User: The target is a head-tail adaptor protein from Hyphomicrobiales, or possibly one domain of it: MTSILEGELAQTIADALTDADIPYDVTITRTVPGEPDPETPWIPGEPVVTNYACQGFTETFEADYISGGLVQANDLKVVILAPTLEITPSLTDTVTVRGQTYTIIRVMPDPALATIALQVRS

The starting minibinder is: SSLRERVMAAIAKFVSLIMMLRRMIDNLEKLDKDYKQNKSDIETVIELLKSLIRIAESKLRSFPELPAETEEFIAENRRKIQ

Folding the sequences together gives this model.
Amino acid sequence: MTSILEGELAQTIADALTDADIPYDVTITRTVPGEPDPETPWIPGEPVVTNYACQGFTETFEADYISGGLVQANDLKVVILAPTLEITPSLTDTVTVRGQTYTIIRVMPDPALATIALQVRS
Amino acid sequence: SSLRERVMAAIAKFVSLIMMLRRMIDNLEKLDKDYKQNKSDIETVIELLKSLIRIAESKLRSFPELPAETEEFIAENRRKIQ
């Protein structure tokens, strides 16, 4: 990442897309083990679920990628406006968009950190 | 406001977005000439911006009637992207 690509470009892209009403609500859900009971530290605590709201939109993958076996035909690309999400998604997170929840197969940030593209599967 | 006024306002928003994204591409292409070390990253961001333009054009095509100048604008941008 160079200084030329840092900072203002990402926010400018997010603002421009938002001004055009292109993005909509996306939720990244993270589940982590809770604090173990001190008396039984080998037993994980109750899971803690945190929802992180952000803005994005969905796309389908290109046919060349599907026929090449890189993605499955019903995989979805969720493009997140990186400045609107306070965390970096991981493969163990899930994504909810337009009422559907998906697992994350791949996380693909761009070099300017303007978007984070997610390959997701239901 | 009337449905026609809302549709024309939405069209104007998408045209403005495309113009802004094209300006970002032009700026990055100018930087690419100056910064060979970052060529791959700059090219990747340019391709991202092109994909965003295509999404905005798809939104424009969802309107049943576009002004002739808007149709020409879309055609012109397609030639420049290729």
């Amino acid at each position: 990442m160079t200084s030329i690509l840092e900072g203002e470009l990402a926010q400018t892209i997010a603002d421009a897309l938002t001004d055009a009403d292109i993005p909509y609500d996306v939720t990244i859900t993270r589940t982590v083990p809770g604090e173990p009971d001190p008396e039984t530290p080998w037993i994980p605590g109750e899971p803690v679920v945190t929802n992180y709201a952000c803005q994005g939109f969905t796309e389908t993958f290109e046919a060349d990628y599907i026929s090449g076996g890189l993605v499955q035909a019903n995989d979805l690309k969720v493009v997140i406006l990186a400045p609107t999400l306070e965390i970096t998604p991981s493969l163990t997170d899930t994504v909810t968009v337009r009422g559907q929840t998906y697992t994350i197969i791949r996380v693909m940030p761009d070099p300017a950190l303007a978007t984070i593209a997610l390959q997701v599967r239901s | 406001s009337s449905l026609r006024e809302r549709v024309m306002a939405a069209i104007a928003k998408f045209v403005s977005l495309i113009m802004m994204l094209r300006r970002m591409i032009d700026n990055l292409e100018k930087l690419d000439k100056d910064y060979k070390q970052n060529k791959s990253d700059i090219e990747t961001v340019i391709e991202l911006l092109k994909s965003l333009i295509r999404i905005a054009e798809s939104k424009l095509r969802s309107f049943p009637e576009l002004p002739a100048e808007t149709e020409e604008f879309i055609a012109e941008n397609r030639r420049k992207i290729q």

Where do they meet?

Expert: Two binder helices cover the target's helical stretch from L9 to A20, its strand residues F57, E59 and T115, and loops carrying I4, D21, I22 and D110 to A112. All structures and outcomes here are computed, not measured.

User: The first round changes L to M at position 17, where binder helix 1 rests against target A16, L17 and A20. Would that be a gain or a loss for binding?

Expert: A predicted loss. The variant cannot be placed reliably on the target. Branched leucine may fill this hydrophobic patch better than flexible methionine.

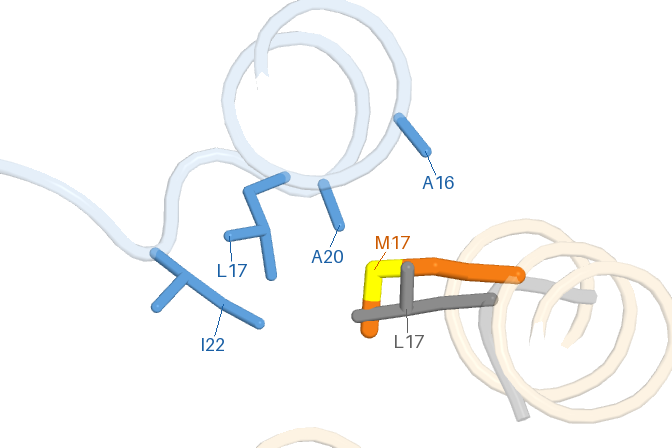
L to M at position 17 beside target A16, L17 and A20, with the old side chain gray, the new one orange and target residues blue. Here and below, any dashes link polar atoms that lie close in one sampled model; a bond that most other predictions lack is treated as absent in the text.

User: Next come M to Y at position 20, D to S at 41 and L to F at 48. M20 grazes target T12 and A16, D41 meets target P111, and L48 meets target D110 and T115. Does the binder stick better?

Expert: No, predicted binding is worse, with no dependable placement. The aromatic rings may crowd the interface, but no replacement is isolated.

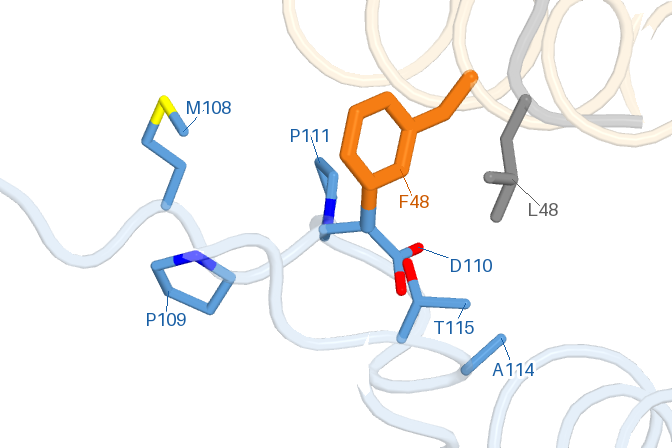
L to F at position 48, near target D110, P111 and T115.

User: How does the parent sequence compare with a variant changing K to R at position 13, L to M at 17 and N to M at 38? K13 forms a salt bridge with target D21, L17 sits as before, and N38 brushes target T2.

Expert: They match closely in predicted affinity, although the binder shifts. R13 skims target T12 and A16, M17 meets target L9, T12 and I13, and M38 reaches target I4. Binder R6 gains a salt bridge to target D19, perhaps offsetting lost contacts. The parent sequence stays.

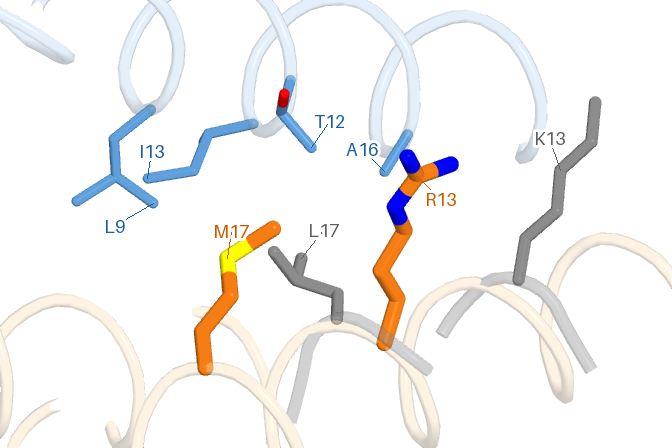
L to M at position 17 and K to R at 13, with the old binder overlaid on the new pose, near target L9, T12, I13 and A16.

User: Would M to T at position 24, Y to F at 35 and I to N at 55 strengthen the grip? M24 covers target L9, T12 and I13, Y35 has no lasting contact, and I55 lies against target F57 and E59.

Expert: No, the modelled grip weakens greatly, and the arrangement becomes uncertain. Making two hydrophobic contact residues polar is a plausible cause.

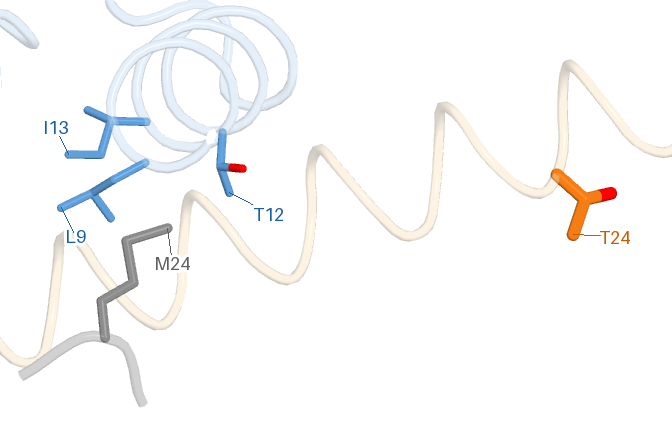
M to T at position 24, overlaid on the earlier pose, beside target L9, T12 and I13.

User: L48, in binder helix 2, touches target D110 and T115. Does L to N at position 48 alone give a stronger binder or a weaker one?

Expert: A weaker one is predicted, with no trustworthy placement. Although those target residues are polar, leucine probably rests on their carbon atoms, which asparagine would cover poorly.

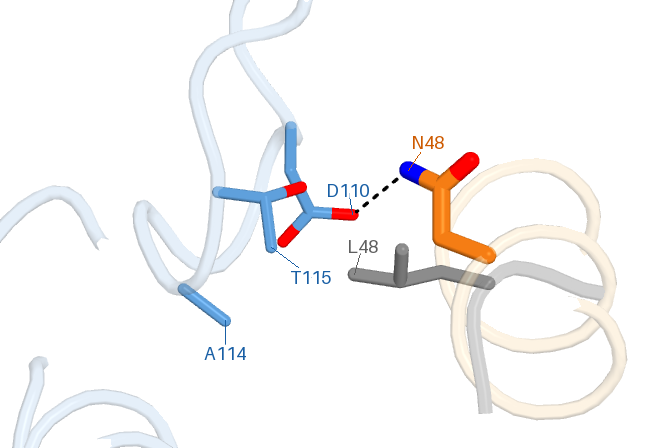
L to N at position 48, beside target D110, A114 and T115.

User: Suppose we change I to Q at position 42 and K to I at 59. I42 grazes target L5, and K59 leans on target I22. Is that an upgrade?

Expert: No, a predicted downgrade, without a clear binding geometry. Isoleucine may lack lysine's reach, or glutamine may unsettle helix 2.

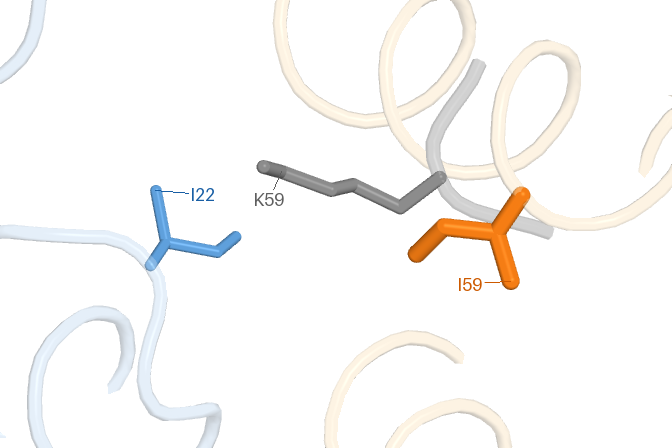
K to I at position 59, overlaid on the earlier pose, beside target I22.

User: Binder D41 and T44 both touch target P111. Are D to E at position 41 and T to D at 44 a gain or a loss?

Expert: Neither, by prediction, so the parent sequence stays. Both new residues still meet target P111, suggesting that this edge accepts acidic side chains.

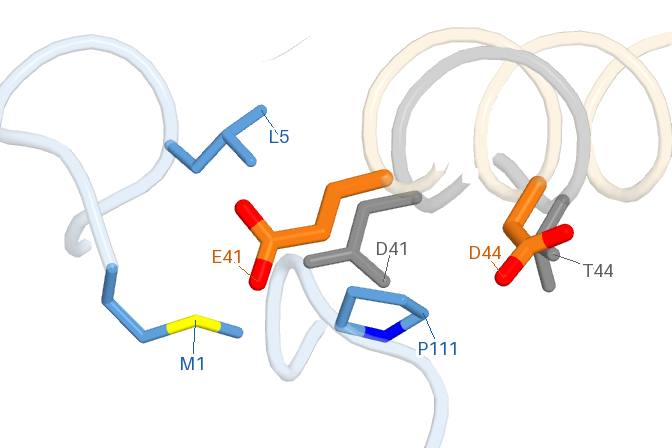
D to E at position 41 and T to D at 44, near target M1, L5 and P111.

User: Does D to M at position 41, beside that same target P111, help the binder stick?

Expert: No, computed binding gets worse, and no convincing complex emerges. Since glutamate is tolerated in the previous round, lost charge or polarity seems a likelier cause than added length.

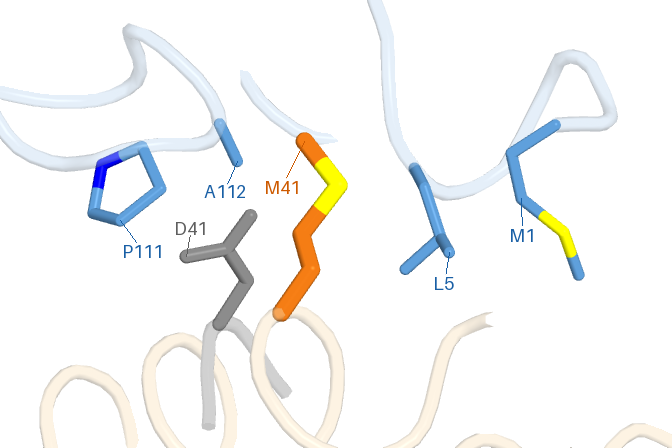
D to M at position 41, near target L5, P111 and A112.

User: F14, in binder helix 1, lies against target A20 and I22. How does F to Y at position 14 compare with the parent sequence?

Expert: It outperforms it in predicted affinity and is carried forward. Y14 keeps the same partners, while binder L52 loses target F57. The hydroxyl may suit a partly exposed spot, but the contacts do not explain the gain.

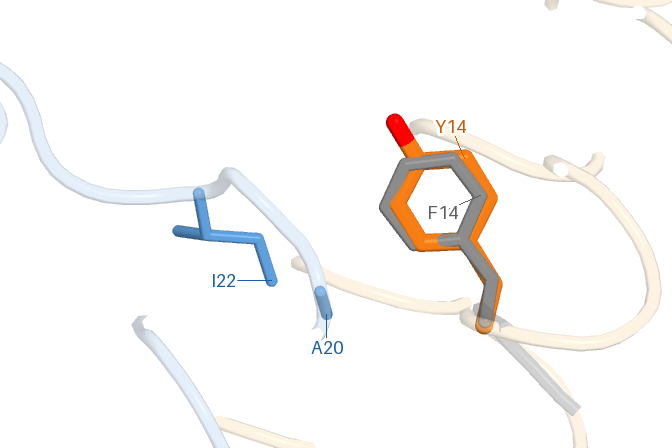
F to Y at position 14, beside target A20 and I22.

User: Would M to Q at position 19, N to D at 38 and S to Q at 62 strengthen the grip? None of the old residues touches the target consistently.

Expert: Yes, predicted binding strengthens, and all three enter the parent sequence. The new residues also stay clear of the target, and binder K13 loses target A20. Any benefit may be indirect, perhaps through helix stability.

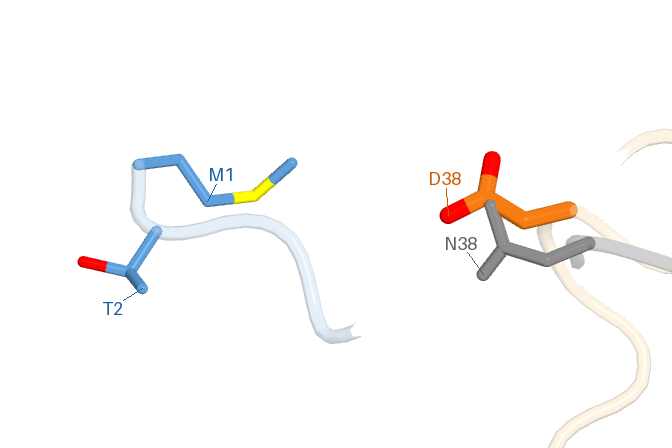
N to D at position 38, near target M1 and T2.

User: Now take L to V at position 17, L to S at 28 and L to Q at 48. These leucines respectively meet target A16 and L17, brush target L5, and touch target D110 and T115. Stronger or weaker?

Expert: Much weaker, by prediction, with no reliable placement. Each replacement removes hydrophobic surface, and positions 17 and 48 have already looked sensitive on their own.

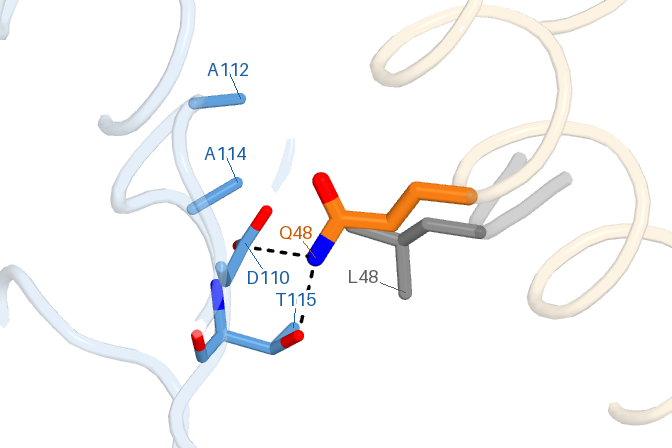
L to Q at position 48, near target D110, A112 and T115.

User: Suppose we change L to S at position 31 and D to N at 38. L31, in a binder loop, skims target I4, while D38 has no regular partner. An upgrade?

Expert: Yes, a large predicted upgrade, and the new parent sequence. S31 makes no lasting contact, N38 meets target I4, and the binder shifts. Binder L3 reaches target A20, and binder R6 forms a salt bridge and a backbone hydrogen bond with target D19. Binder Y14 leaves target A20 and I22. The new fit probably explains the gain, though neither replacement is isolated.

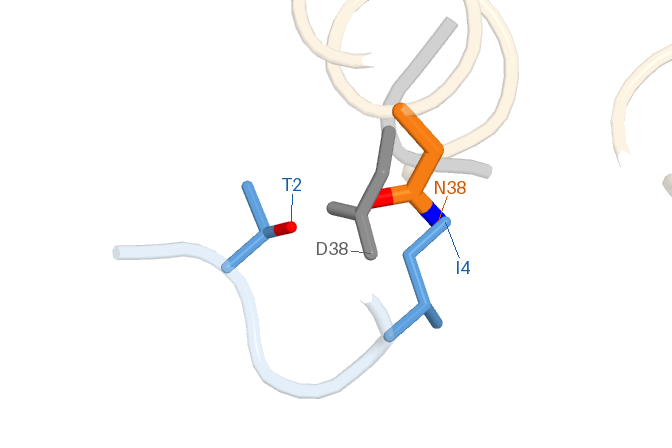
D to N at position 38, near target T2 and I4.

User: Are L to E at position 3, A to N at 10 and L to V at 48 a gain or a loss? L3 touches target A20, A10 touches target A16, and L48 still meets target D110 and T115.

Expert: A large predicted loss. E3 and N10 disengage, and V48 only grazes its partners. The binder shifts, returning Y14 to target A20 and I22 and pulling R6 off target D19. The newer fit may depend on these nonpolar contacts.

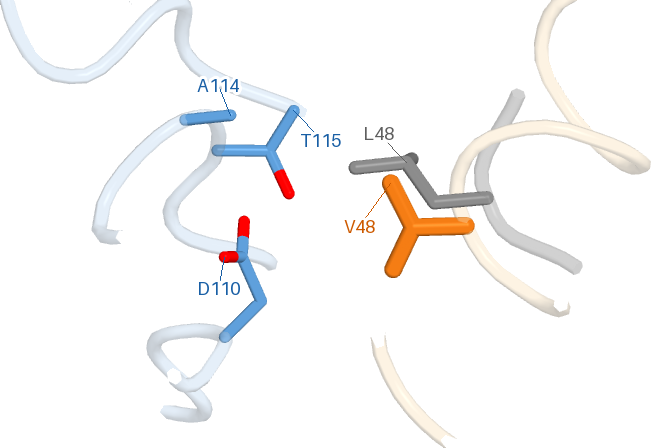
L to V at position 48, beside target D110, A114 and T115.

User: Do A to G at position 10 and D to E at 41 improve sticking? A10 rests on target A16, and D41 now touches target T2 and P111.

Expert: No, predicted binding is far worse. G10 loses contact, E41 keeps only target P111, and another shift takes binder R6 off target D19. Glycine, which loosens helices, is a suspect, but glutamate is tolerated only in the earlier pose and may contribute.

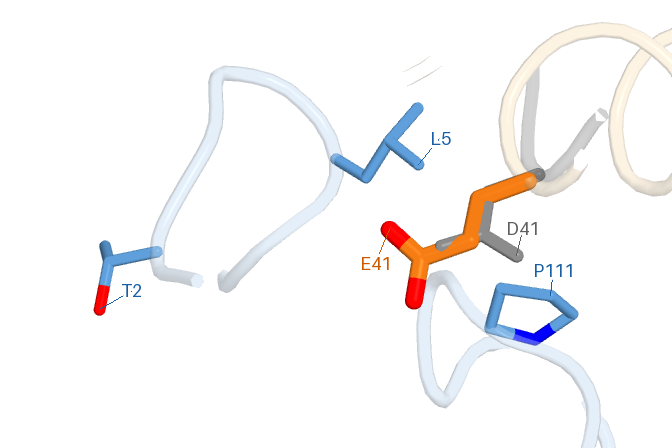
D to E at position 41, near target T2, L5 and P111.

User: Binder L17 now sits against target L9. How does L to P at position 17 compare?

Expert: Its predicted affinity falls far short of the parent sequence. P17 hardly reaches target L9, and binder Y14 loses its hydrogen bond to the backbone of target L17. Proline probably distorts helix 1, disturbing its neighbors.

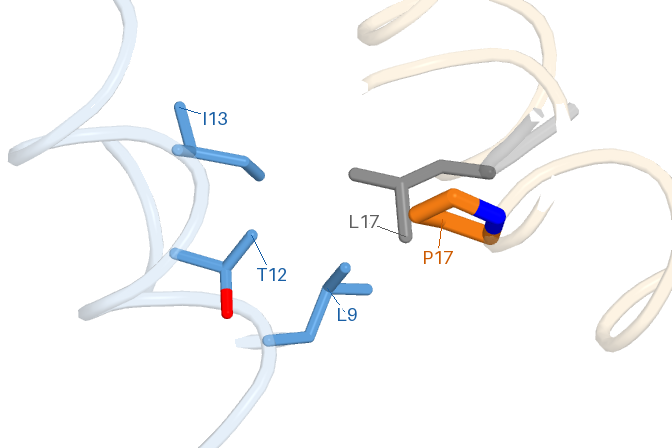
L to P at position 17, near target L9, T12 and I13.

User: Would R to W at position 6 and D to T at 41 tighten the grip? R6 pairs with target D19, and D41 meets target T2 and P111.

Expert: No, the modelled grip is much weaker, and the placement is uncertain. Tryptophan cannot form the salt bridge, though losing the acid at 41 may also matter.

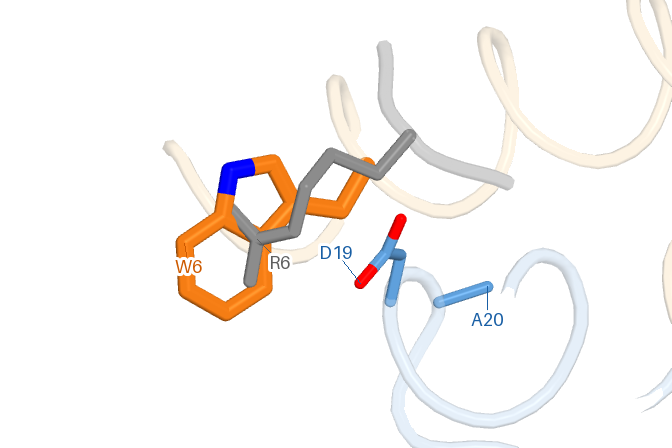
R to W at position 6, beside target D19 and A20.

User: Consider N to T at position 38, D to L at 41 and A to M at 56. N38 meets target I4, D41 sits as before, and A56 brushes target I22. Stronger or weaker?

Expert: Far weaker in the prediction, with no settled geometry. Leucine at 41 echoes the hydrophobic methionine tried there, but the other replacements could share the blame.

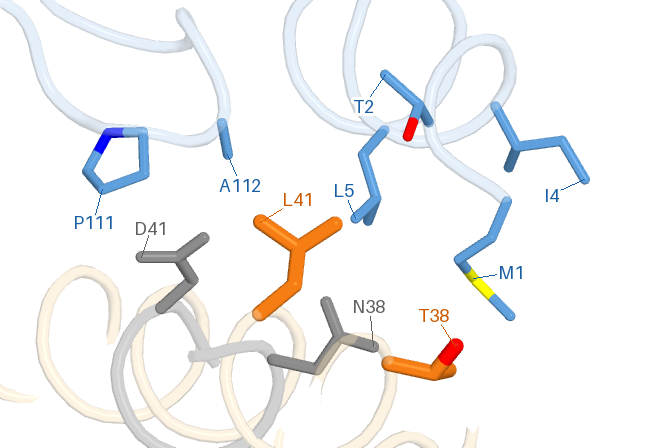
D to L at position 41 and N to T at 38, near target T2, I4 and P111.

User: Suppose we change K to E at position 13, L to P at 52 and K to Q at 59. K13 touches target T12, L52 touches target F57, and K59 lies against target I22 while hydrogen bonding to the backbone of target A20 and D21. An upgrade?

Expert: No, a steep predicted downgrade, with no credible complex. Proline probably disrupts helix 2, and losing positive charge may hurt against this acidic target.

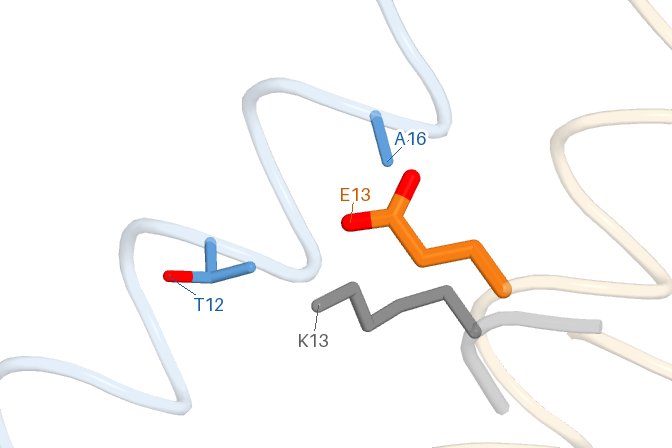
K to E at position 13, beside target T12 and A16.

User: Are L to V at position 3, I to L at 42 and L to I at 52 a gain or a loss? L3 meets target A20, I42 grazes target I4 and L5, and L52 meets target F57.

Expert: A large predicted loss. V3 only skims target A20 and D21, L42 settles against target L5, and I52 trades target F57 for target L17. Binder K59 gains a salt bridge to target D21, while binder D41 loses target T2. Side-chain shape seems to matter even among similar hydrophobic residues.

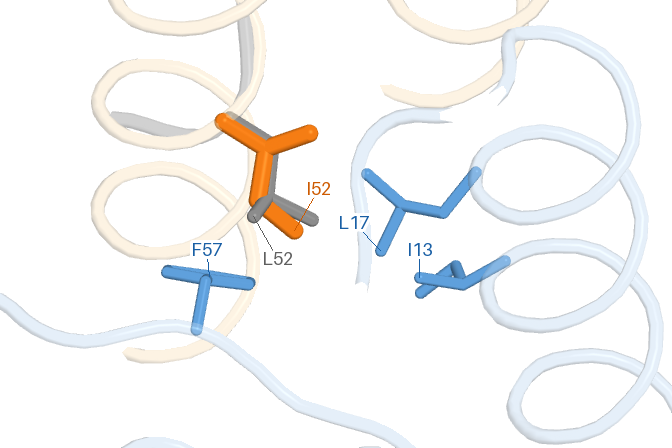
L to I at position 52, near target I13, L17 and F57.

User: Which design comes out best, and what does this target want?

Expert: The parent sequence from round 12, predicted to bind far better than the start: SSLRERVMAAIAKYVSLIQMLRRMIDNLEKSDKDYKQNKSDIETVIELLKSLIRIAESKLRQFPELPAETEEFIAENRRKIQ

It carries F to Y at position 14, M to Q at 19, L to S at 31 and S to Q at 62.

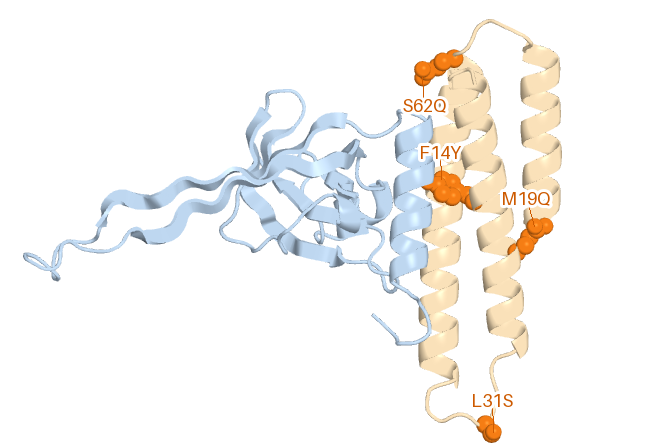
The final complex, with the target pale blue, the binder pale orange and side chains that differ from the start as orange spheres.

On binder helix 1, the predictions favor nonpolar L3 and V7 against target A20, small A10 against target A16, and positive R6 at target D19. They favor Y14, which hydrogen bonds to the backbone of target I13 and L17, and leucine at 17 against target L9.

On helix 2, they favor N38 by target I4, acidic D41 by target P111, and leucine at 48 over target D110 and T115. Hydrophobic L52 and I55 cover target F57, while the long, positive K59 reaches the backbone of target A20 and D21.

They disfavor helix-breaking residues, hydrophobic side chains at 41, and shorter or polar ones at 48. Single replacements support the preferences at 14, 17, 41 and 48; the rest are inferred from contacts and combined changes.